Designing a small binder for a MarR family regulator

How does a small protein grip a surface that is both greasy and charged? This site, on a MarR family transcriptional regulator from Actinomycetes, mixes leucines, valines and alanines with several arginines, mostly along helices. A binder has to cover the nonpolar patches without stranding charged groups away from water or a partner. All structures and binding effects here are computed, not measured, and may be mistaken.

The target sequence, possibly a single domain of the protein: MLAVRTLARVSRVLERSTAELNLAHYRVLSAIAGGDARASRVAQRLALGRPAISAAVDALTKRGLVVRSDVDGDQRATALSLTPLGERLLAETEAEMVARVGALAGRTPDPEQVLRVLGWLGPAIDELVAEHLASR

The starting design, an 88-residue minibinder: SNYSFFAFLLLIFFFGDPGEGELFDMMQQVAYGGSNEESVLDFFDDPKLQSFLRRNPKKRELILAAVEGYFKEEEPELYERIKKRVLA

The predicted pose of the binder on its target:
């Protein structure tokens, strides 16, 4: 119970730091930044359905953060890339979240251990996501 | 308003439930389609979520704790409206 309540409180702190770029849109920009990505591949990596990825890409394009290009006129092969504004907002949002997590850890008796334990959750989450995708 | 972190926090509770695919899709739509106070309340009113809460009383308790941790300090009126739906 305490751990869940604490995670929710941390989530609220991080949500305030992402006022210009919410977490969902941050995840999409981050996935695109790994290279020129097709929308279908971004959706697969984020475990998103087609309506969700379409809504996110539409919103990000309207904001001038993402551009689309069709590959030989095939809509399924639409390539996505970040604009200079998109790259800047992604980096700023990431830096702000890193700084806030570091500041919270720094207020604990053992900041390095807090960060280490959080890092252990990464592989556990990867396994959970892989199981979810396999059961679809 | 922006509730993407809250939306992703809730997804953890849906794993292993027979209806997890639909619940994931619903919450991802809230997270990725833009979210505000109304969309969060609509999510908690949805019959699929309400059925999940009835089927999973232990997870309902955890979800209420998450709602309290996320909303109570900074949005106490929205917190009470969500709590009412969780306990409905």

Every change is made in the binder. Each candidate is compared with the parent sequence, meaning the best design so far, which at first is the starting design.

Q: What happens with N2A, in the loop at the binder's amino terminus?

A: Predicted binding is essentially unchanged. The asparagine rests against target N22, whereas alanine only grazes target E15. The contact with N22 seems to be worth little here, and the parent sequence stays.

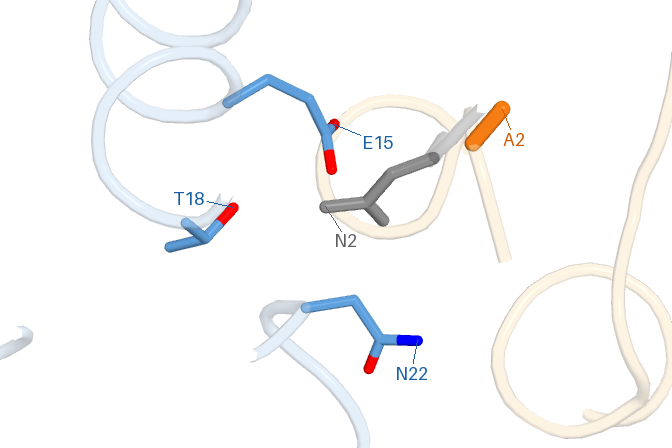
Binder change N2A near target E15, T18 and N22, with the old side chain in gray, the new one in orange and target residues in blue, as in every close-up. Only one of the repeated predictions is pictured each time, with dashes for its possible hydrogen bonds; the discussion ignores those that don't recur across predictions.

Q: How does a candidate fare with F8Y in the first helix and L62Q in the fifth?

A: The modelled interface holds roughly level. Binder F8 lies against target L23, A24 and R27. Tyrosine keeps L23 and R27 and hydrogen-bonds to the arginine, but binder Y32 loses its own bond to that residue. Glutamine at 62 trades target M1 for V4. Gains and losses may cancel, and neither change is kept.

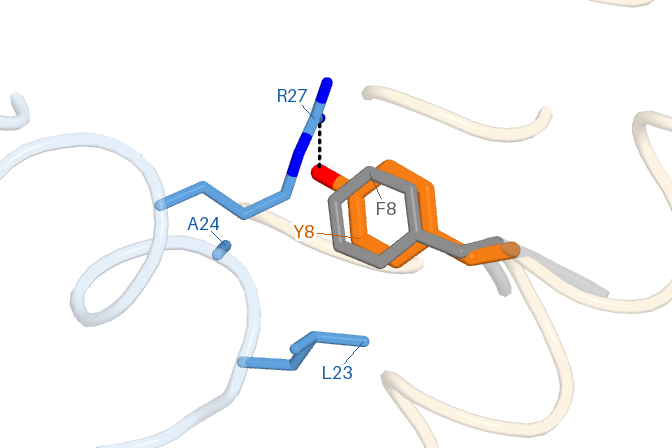
Binder change F8Y beside target L23, A24 and R27.

Q: What about L9K, in the first helix?

A: This is predicted to diminish binding severely. The leucine sits against target A8, in a largely nonpolar stretch of helix. With lysine, the model cannot place the binder reliably, so there are no new contacts to interpret. A plausible cause is the cost of burying a charge where only hydrocarbon had been. The leucine stays.

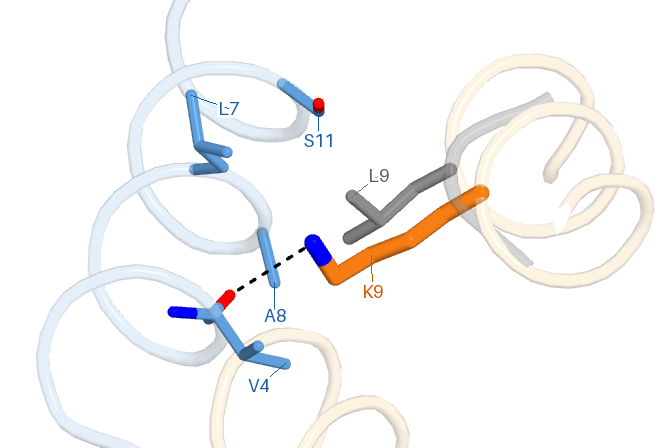
Binder change L9K with target V4, L7, A8 and S11.

Q: Y3F removes a hydroxyl from the amino-terminal loop. What follows?

A: The modelled interface deteriorates. The tyrosine only skims target R12 and E15, while phenylalanine settles on a different patch, target L23, A24 and R27. Its neighbors shift too: binder N2, S4 and F5 lose their packing against target N22, L23 and S11 respectively, although S4 and F8 find new contacts. The rearrangement may cost more than the ring gains, and the change is dropped.

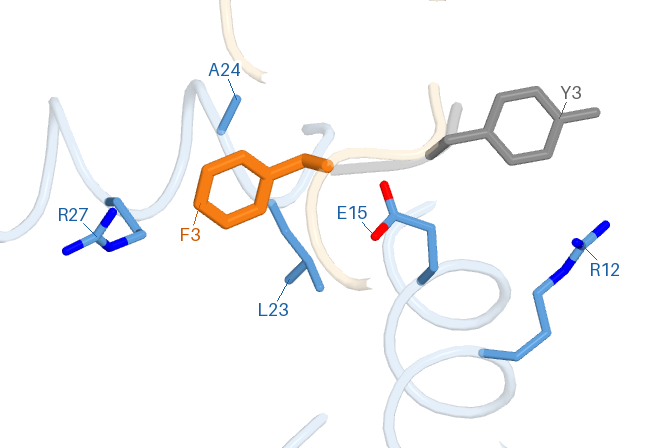
Binder change Y3F among target R12, E15, L23, A24 and R27.

Q: Suppose F24M, in the second helix, comes with E75K, in the loop after the fifth?

A: Together they are predicted to diminish binding. Methionine still meets target H132, as the phenylalanine does. Binder E75, however, forms a salt bridge with target R12, and lysine finds no lasting partner. Placing a positive charge near arginine is the likelier culprit, though the pair cannot be separated. Both are discarded.

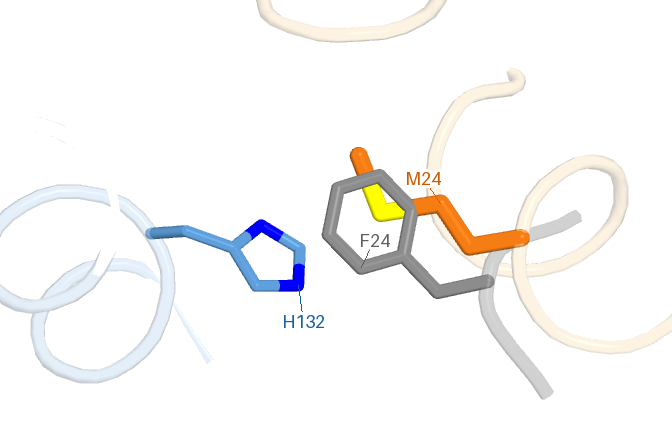
Binder change F24M next to target H132.

Q: What does G21D do in the second helix?

A: It is predicted to boost binding. Glycine makes no consistent contact, and aspartate just brushes target H132 and S135. Such light contact hardly explains the gain. Aspartate may steady the start of the helix, or its charge may suit a target segment that ends in R136. This candidate becomes the parent sequence.

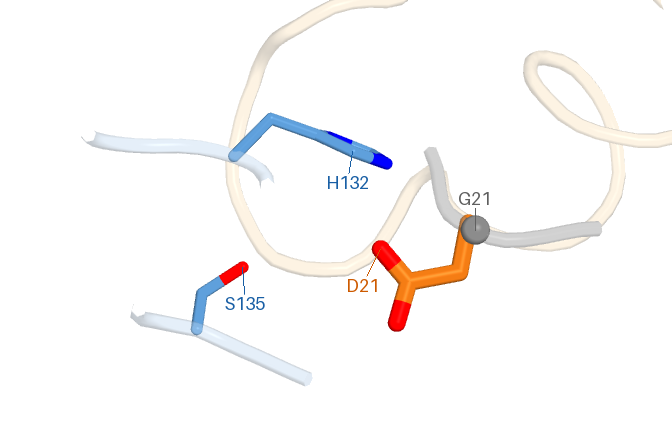
Binder change G21D near target H132 and S135.

Q: What comes of pairing F8L with Y32F, in the first and second helices?

A: The modelled interface deteriorates sharply. Leucine at 8 leaves target L23, A24 and R27 for target A8. Without its hydroxyl, residue 32 loses the hydrogen bond to target R27, though it keeps target A24, V28 and L48, reaches A52 and A56, and bonds through backbone to H25. Binder F5 also slips off target S11 and L14. The pattern suggests a shifted binder, but neither change can be blamed alone. The parent sequence stands.

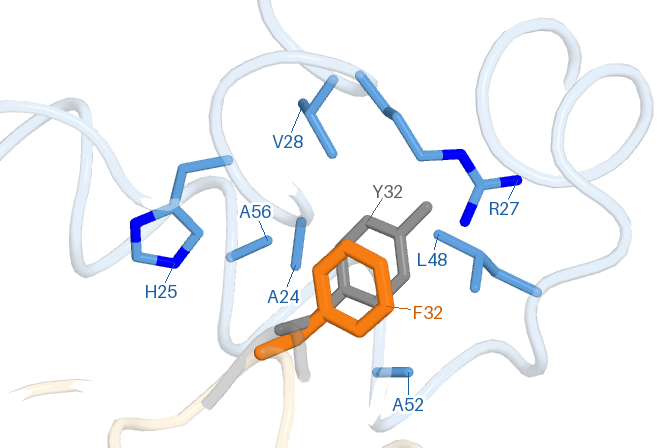
Binder change Y32F with target A24, H25, R27, V28, L48, A52 and A56.

Q: And I12Y in the first helix, together with E74D in the fifth?

A: The modelled interface improves. Isoleucine at 12 touches target I125; tyrosine keeps that contact, extends to target V129 and hydrogen-bonds to target R27. A ring with a polar tip suits a spot where nonpolar residues border an arginine. Aspartate at 74, although shorter than glutamate, preserves the salt bridges to target R12 and R16. The tyrosine offers the more visible explanation, but the gain belongs to the pair, and both enter the parent sequence.

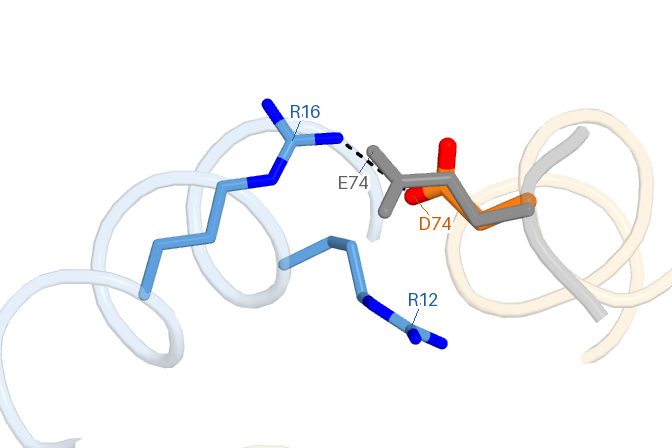
Binder change E74D facing target R12 and R16.

Q: F5L replaces a ring in the first helix with a branched chain. What is the result?

A: Binding is predicted to diminish. The phenylalanine spans target S11, L14, E15, T18, L23 and M97. Leucine retains much of this, along with a backbone hydrogen bond to E15, but reaches neither T18 nor M97. It seems too small to fill the space, and F5 remains.

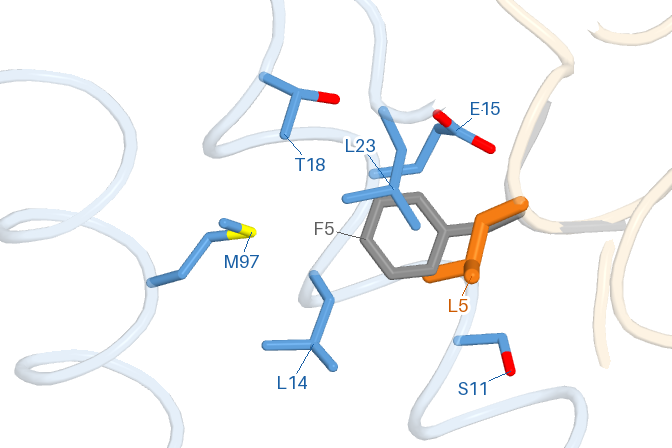
Binder change F5L amid target S11, L14, E15, T18, L23 and M97.

Q: What if the first helix carries L11F?

A: The modelled interface deteriorates. Leucine here has no regular contact with the target, and phenylalanine merely grazes target R27. Elsewhere, binder N2 loses a hydrogen bond to target E15, and binder Y70 its backbone bond to target R12. The added bulk may disturb the binder's own packing for little return, and it is not adopted.

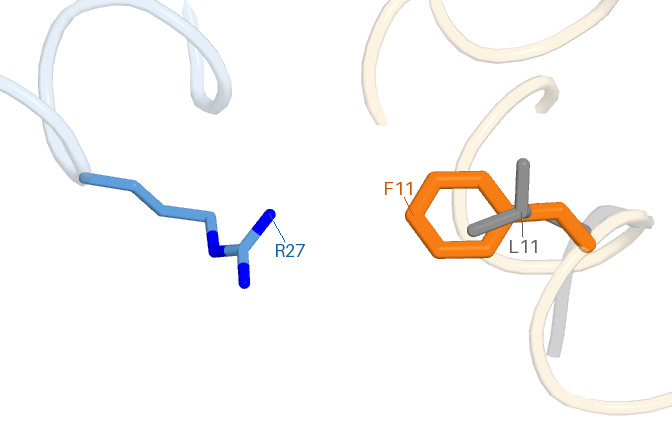
Binder change L11F near target R27.

Q: How does N2K behave in the amino-terminal loop?

A: The change is predicted to diminish binding. In the current parent sequence, the asparagine hydrogen-bonds to target E15 and leans on target N22. Lysine might be expected to pair with the glutamate, yet it scarcely reaches it. Since alanine is tolerated in the starting design, lysine's length or its charge near an arginine-rich helix may matter more than the lost contacts. N2 stays.

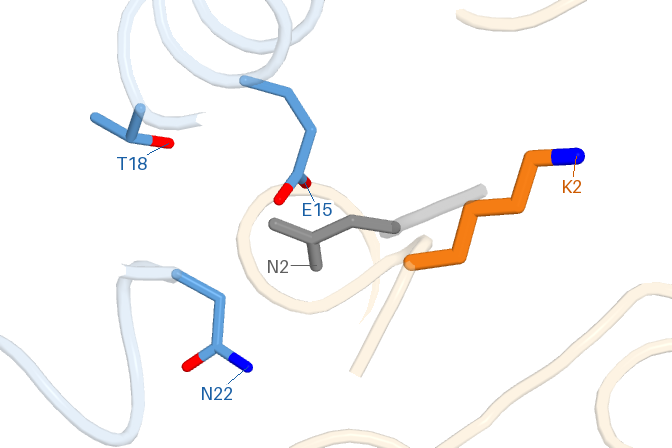
Binder change N2K with target E15, T18 and N22.

Q: What is the effect of Y32I, in the second helix?

A: The modelled interface deteriorates, and the contacts do not clearly say why. The tyrosine lies against target A24 and L48; isoleucine keeps both and adds target A52. Isoleucine lacks the flat ring and the hydroxyl, which bonds to target R27 in earlier parent sequences though not in this one, and it is less suited to a helix than its greasiness might suggest. Any of these could contribute. The tyrosine is retained.

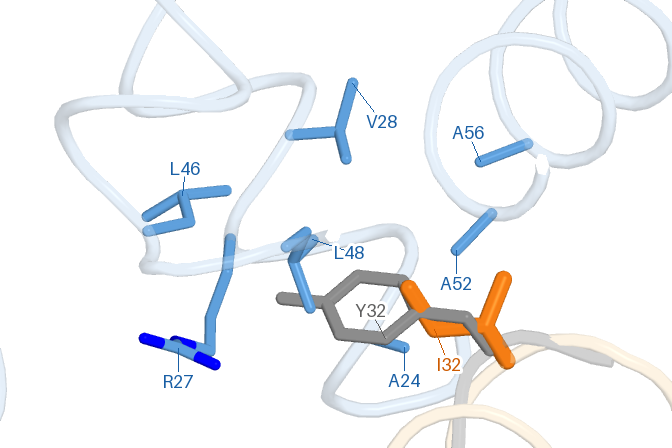
Binder change Y32I with target A24, R27, V28, L46, L48, A52 and A56.

Q: G16A adds a methyl group at the end of the first helix. What does that do?

A: The modelled interface improves. Glycine is only in glancing contact with target L128 and H132. Alanine nestles against L128 and makes a backbone hydrogen bond to H132, as does its neighbor, binder D17. Binder S4 also gains a bond to the backbone of target L23, and binder D21 moves from target H132 to R136. The methyl probably fills a small gap while firming up the helix. G16A joins the parent sequence.

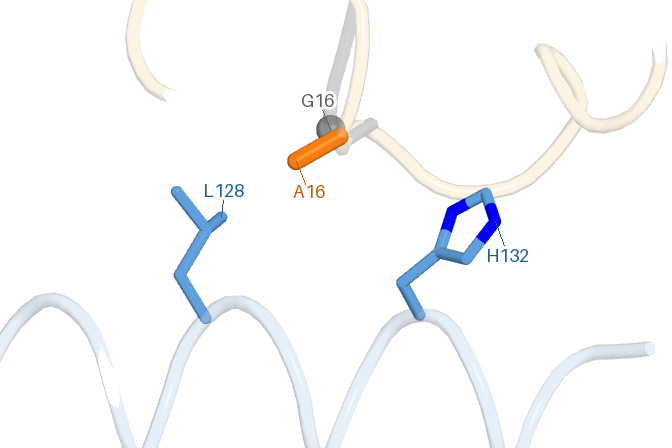
Binder change G16A beside target L128 and H132.

Q: What happens when F5L and F8I are combined in the first helix?

A: The pair is predicted to diminish binding. Leucine at 5 gives up packing against target E15, T18 and M97, though it gains a backbone bond to E15. Isoleucine at 8 holds target L23 and A24 but loses R27. Both smaller side chains cover less of the target, but F5L is already unfavorable alone in an earlier parent sequence, so the share due to F8I is unknown. Neither is kept.

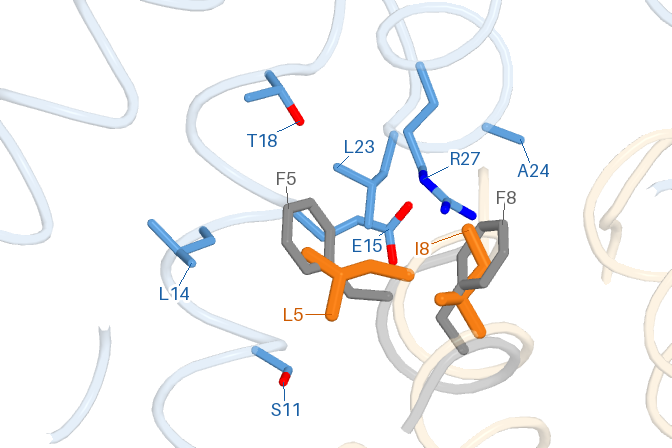
Binder changes F5L and F8I with target S11, L14, E15, T18, L23, A24 and R27.

Q: How does F5L fare by itself, now that the parent sequence contains A16?

A: Once more the modelled interface deteriorates. Leucine again falls short of target T18 and M97, and new backbone bonds from binder residues 5 and 6 to target E15 do not make up for it. The same result in two backgrounds supports a need for the ring's reach, and phenylalanine stays.

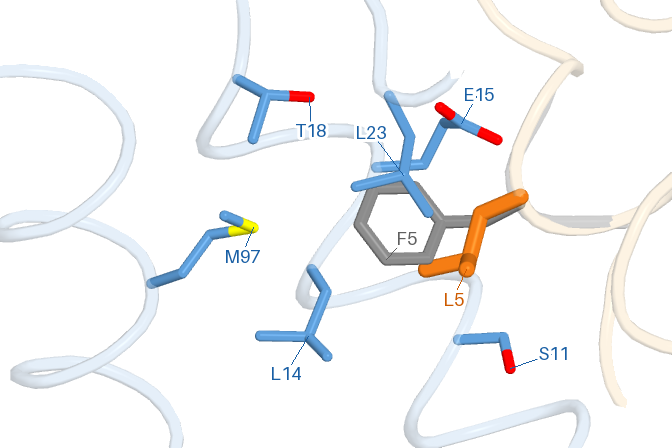
Binder change F5L shown against target S11, L14, E15, T18, L23 and M97.

Q: What about L11F with D17S, in the loop after the first helix?

A: This candidate is predicted to diminish binding. Phenylalanine at 11 again only skims target R27. Serine keeps the aspartate's backbone bond to target H132, but binder A16 loses its bond to that histidine, and binder S4 its bond to the backbone of target L23. L11F could account for the decline, given its earlier result, so the effect of serine remains open. Both are set aside.

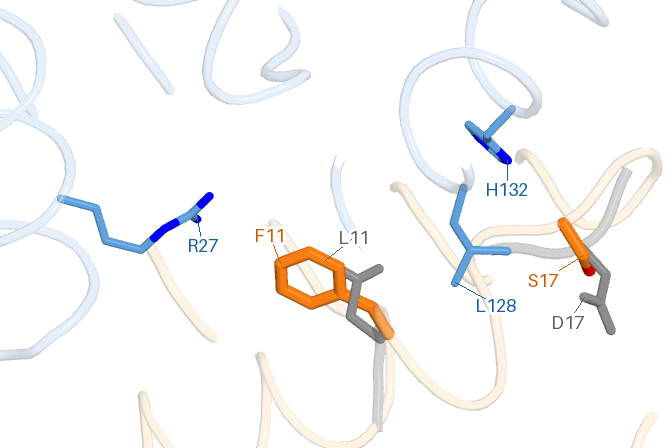
Binder changes D17S and L11F with target R27, L128 and H132.

Q: What follows when F5L is joined by F24T, in the second helix?

A: Predicted binding diminishes steeply. Leucine at 5 loses target T18 and M97 as before, and threonine hardly reaches target H132, against which F24 rests. Binder D17 also loses its backbone bond to H132, and binder F8 comes away from target L23. The drop is larger than with F5L alone, suggesting that F24T adds damage, perhaps by loosening a second part of the interface. The parent sequence is unaltered.

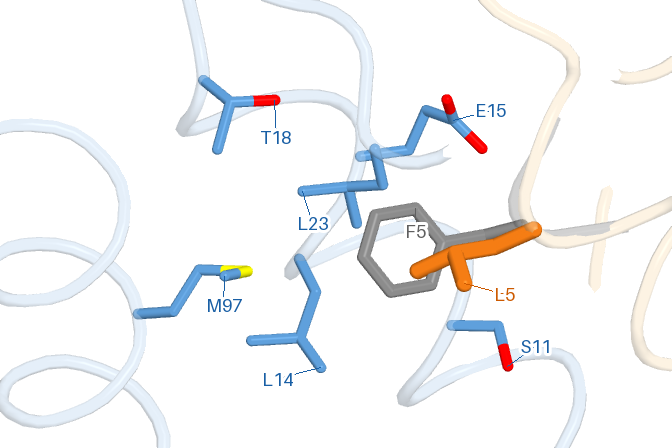
Binder change F5L surrounded by target S11, L14, E15, T18, L23 and M97.

Q: What does S4M do at the start of the first helix?

A: The modelled interface deteriorates greatly. Serine sits close against target L23 and hydrogen-bonds to its backbone. Methionine loses both interactions and lies against target N22 and A24 instead, while binder N2 loses N22 and binder F8 loses A24. The long side chain appears to crowd out its neighbors in a space suited to a small polar group. The serine stays.

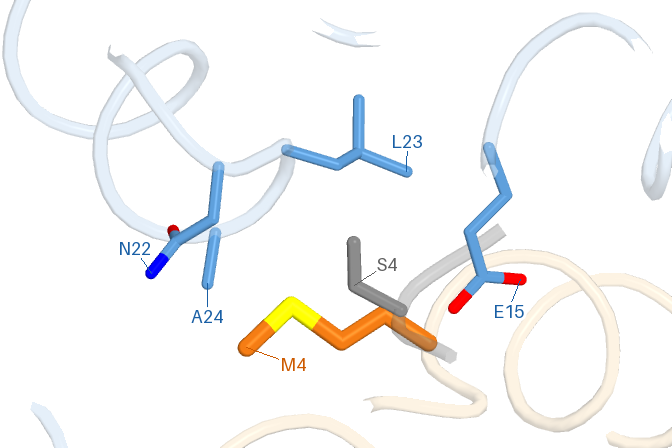
Binder change S4M near target E15, N22, L23 and A24.

The best design overall carries I12Y, G16A, G21D and E74D. Its modelled interface is much improved over the starting design's, and is predicted with confidence.

The final sequence: SNYSFFAFLLLYFFFADPGEDELFDMMQQVAYGGSNEESVLDFFDDPKLQSFLRRNPKKRELILAAVEGYFKEDEPELYERIKKRVLA

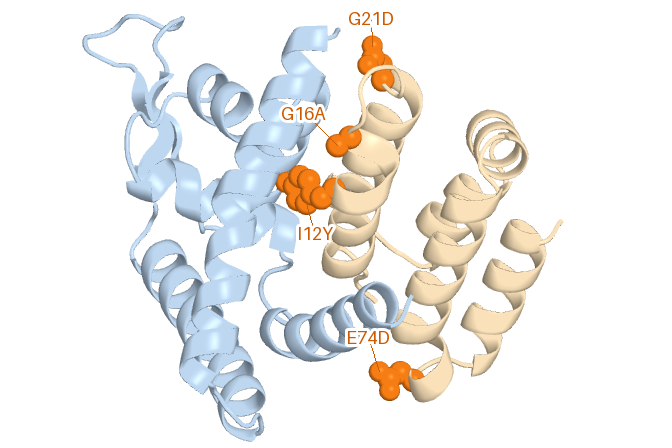
The final complex, with the target in pale blue, the binder in pale orange and the side chains that differ from the start as orange spheres.

So what does this target want? The predictions favor a first helix that lays large nonpolar side chains across the site: binder F5 reaching target T18 and M97, an aromatic ring at 8 against target L23 and R27, and leucine at 9 against target A8. Binder Y12, introduced together with D74, links target I125 and V129 to R27. Close approaches suit small residues, with serine at binder position 4 and alanine at 16. In the second helix, the models favor a large side chain at 24 against target H132 and tyrosine at 32 against target A24 and L48.

Around this core, the predictions favor acids facing the target's arginines. In the final model, binder D21 and D25 pair with target R136, E68 with R5, D74 with R12 and R16, and E75 with R12, while binder Y70 lies along target S11, R12 and E15. The models disfavor lysine at binder positions 2, 9 and probably 75, extra bulk at 4 or 11, loss of the hydroxyl at 3, and replacing the ring at 5 or 32 with a smaller branched side chain.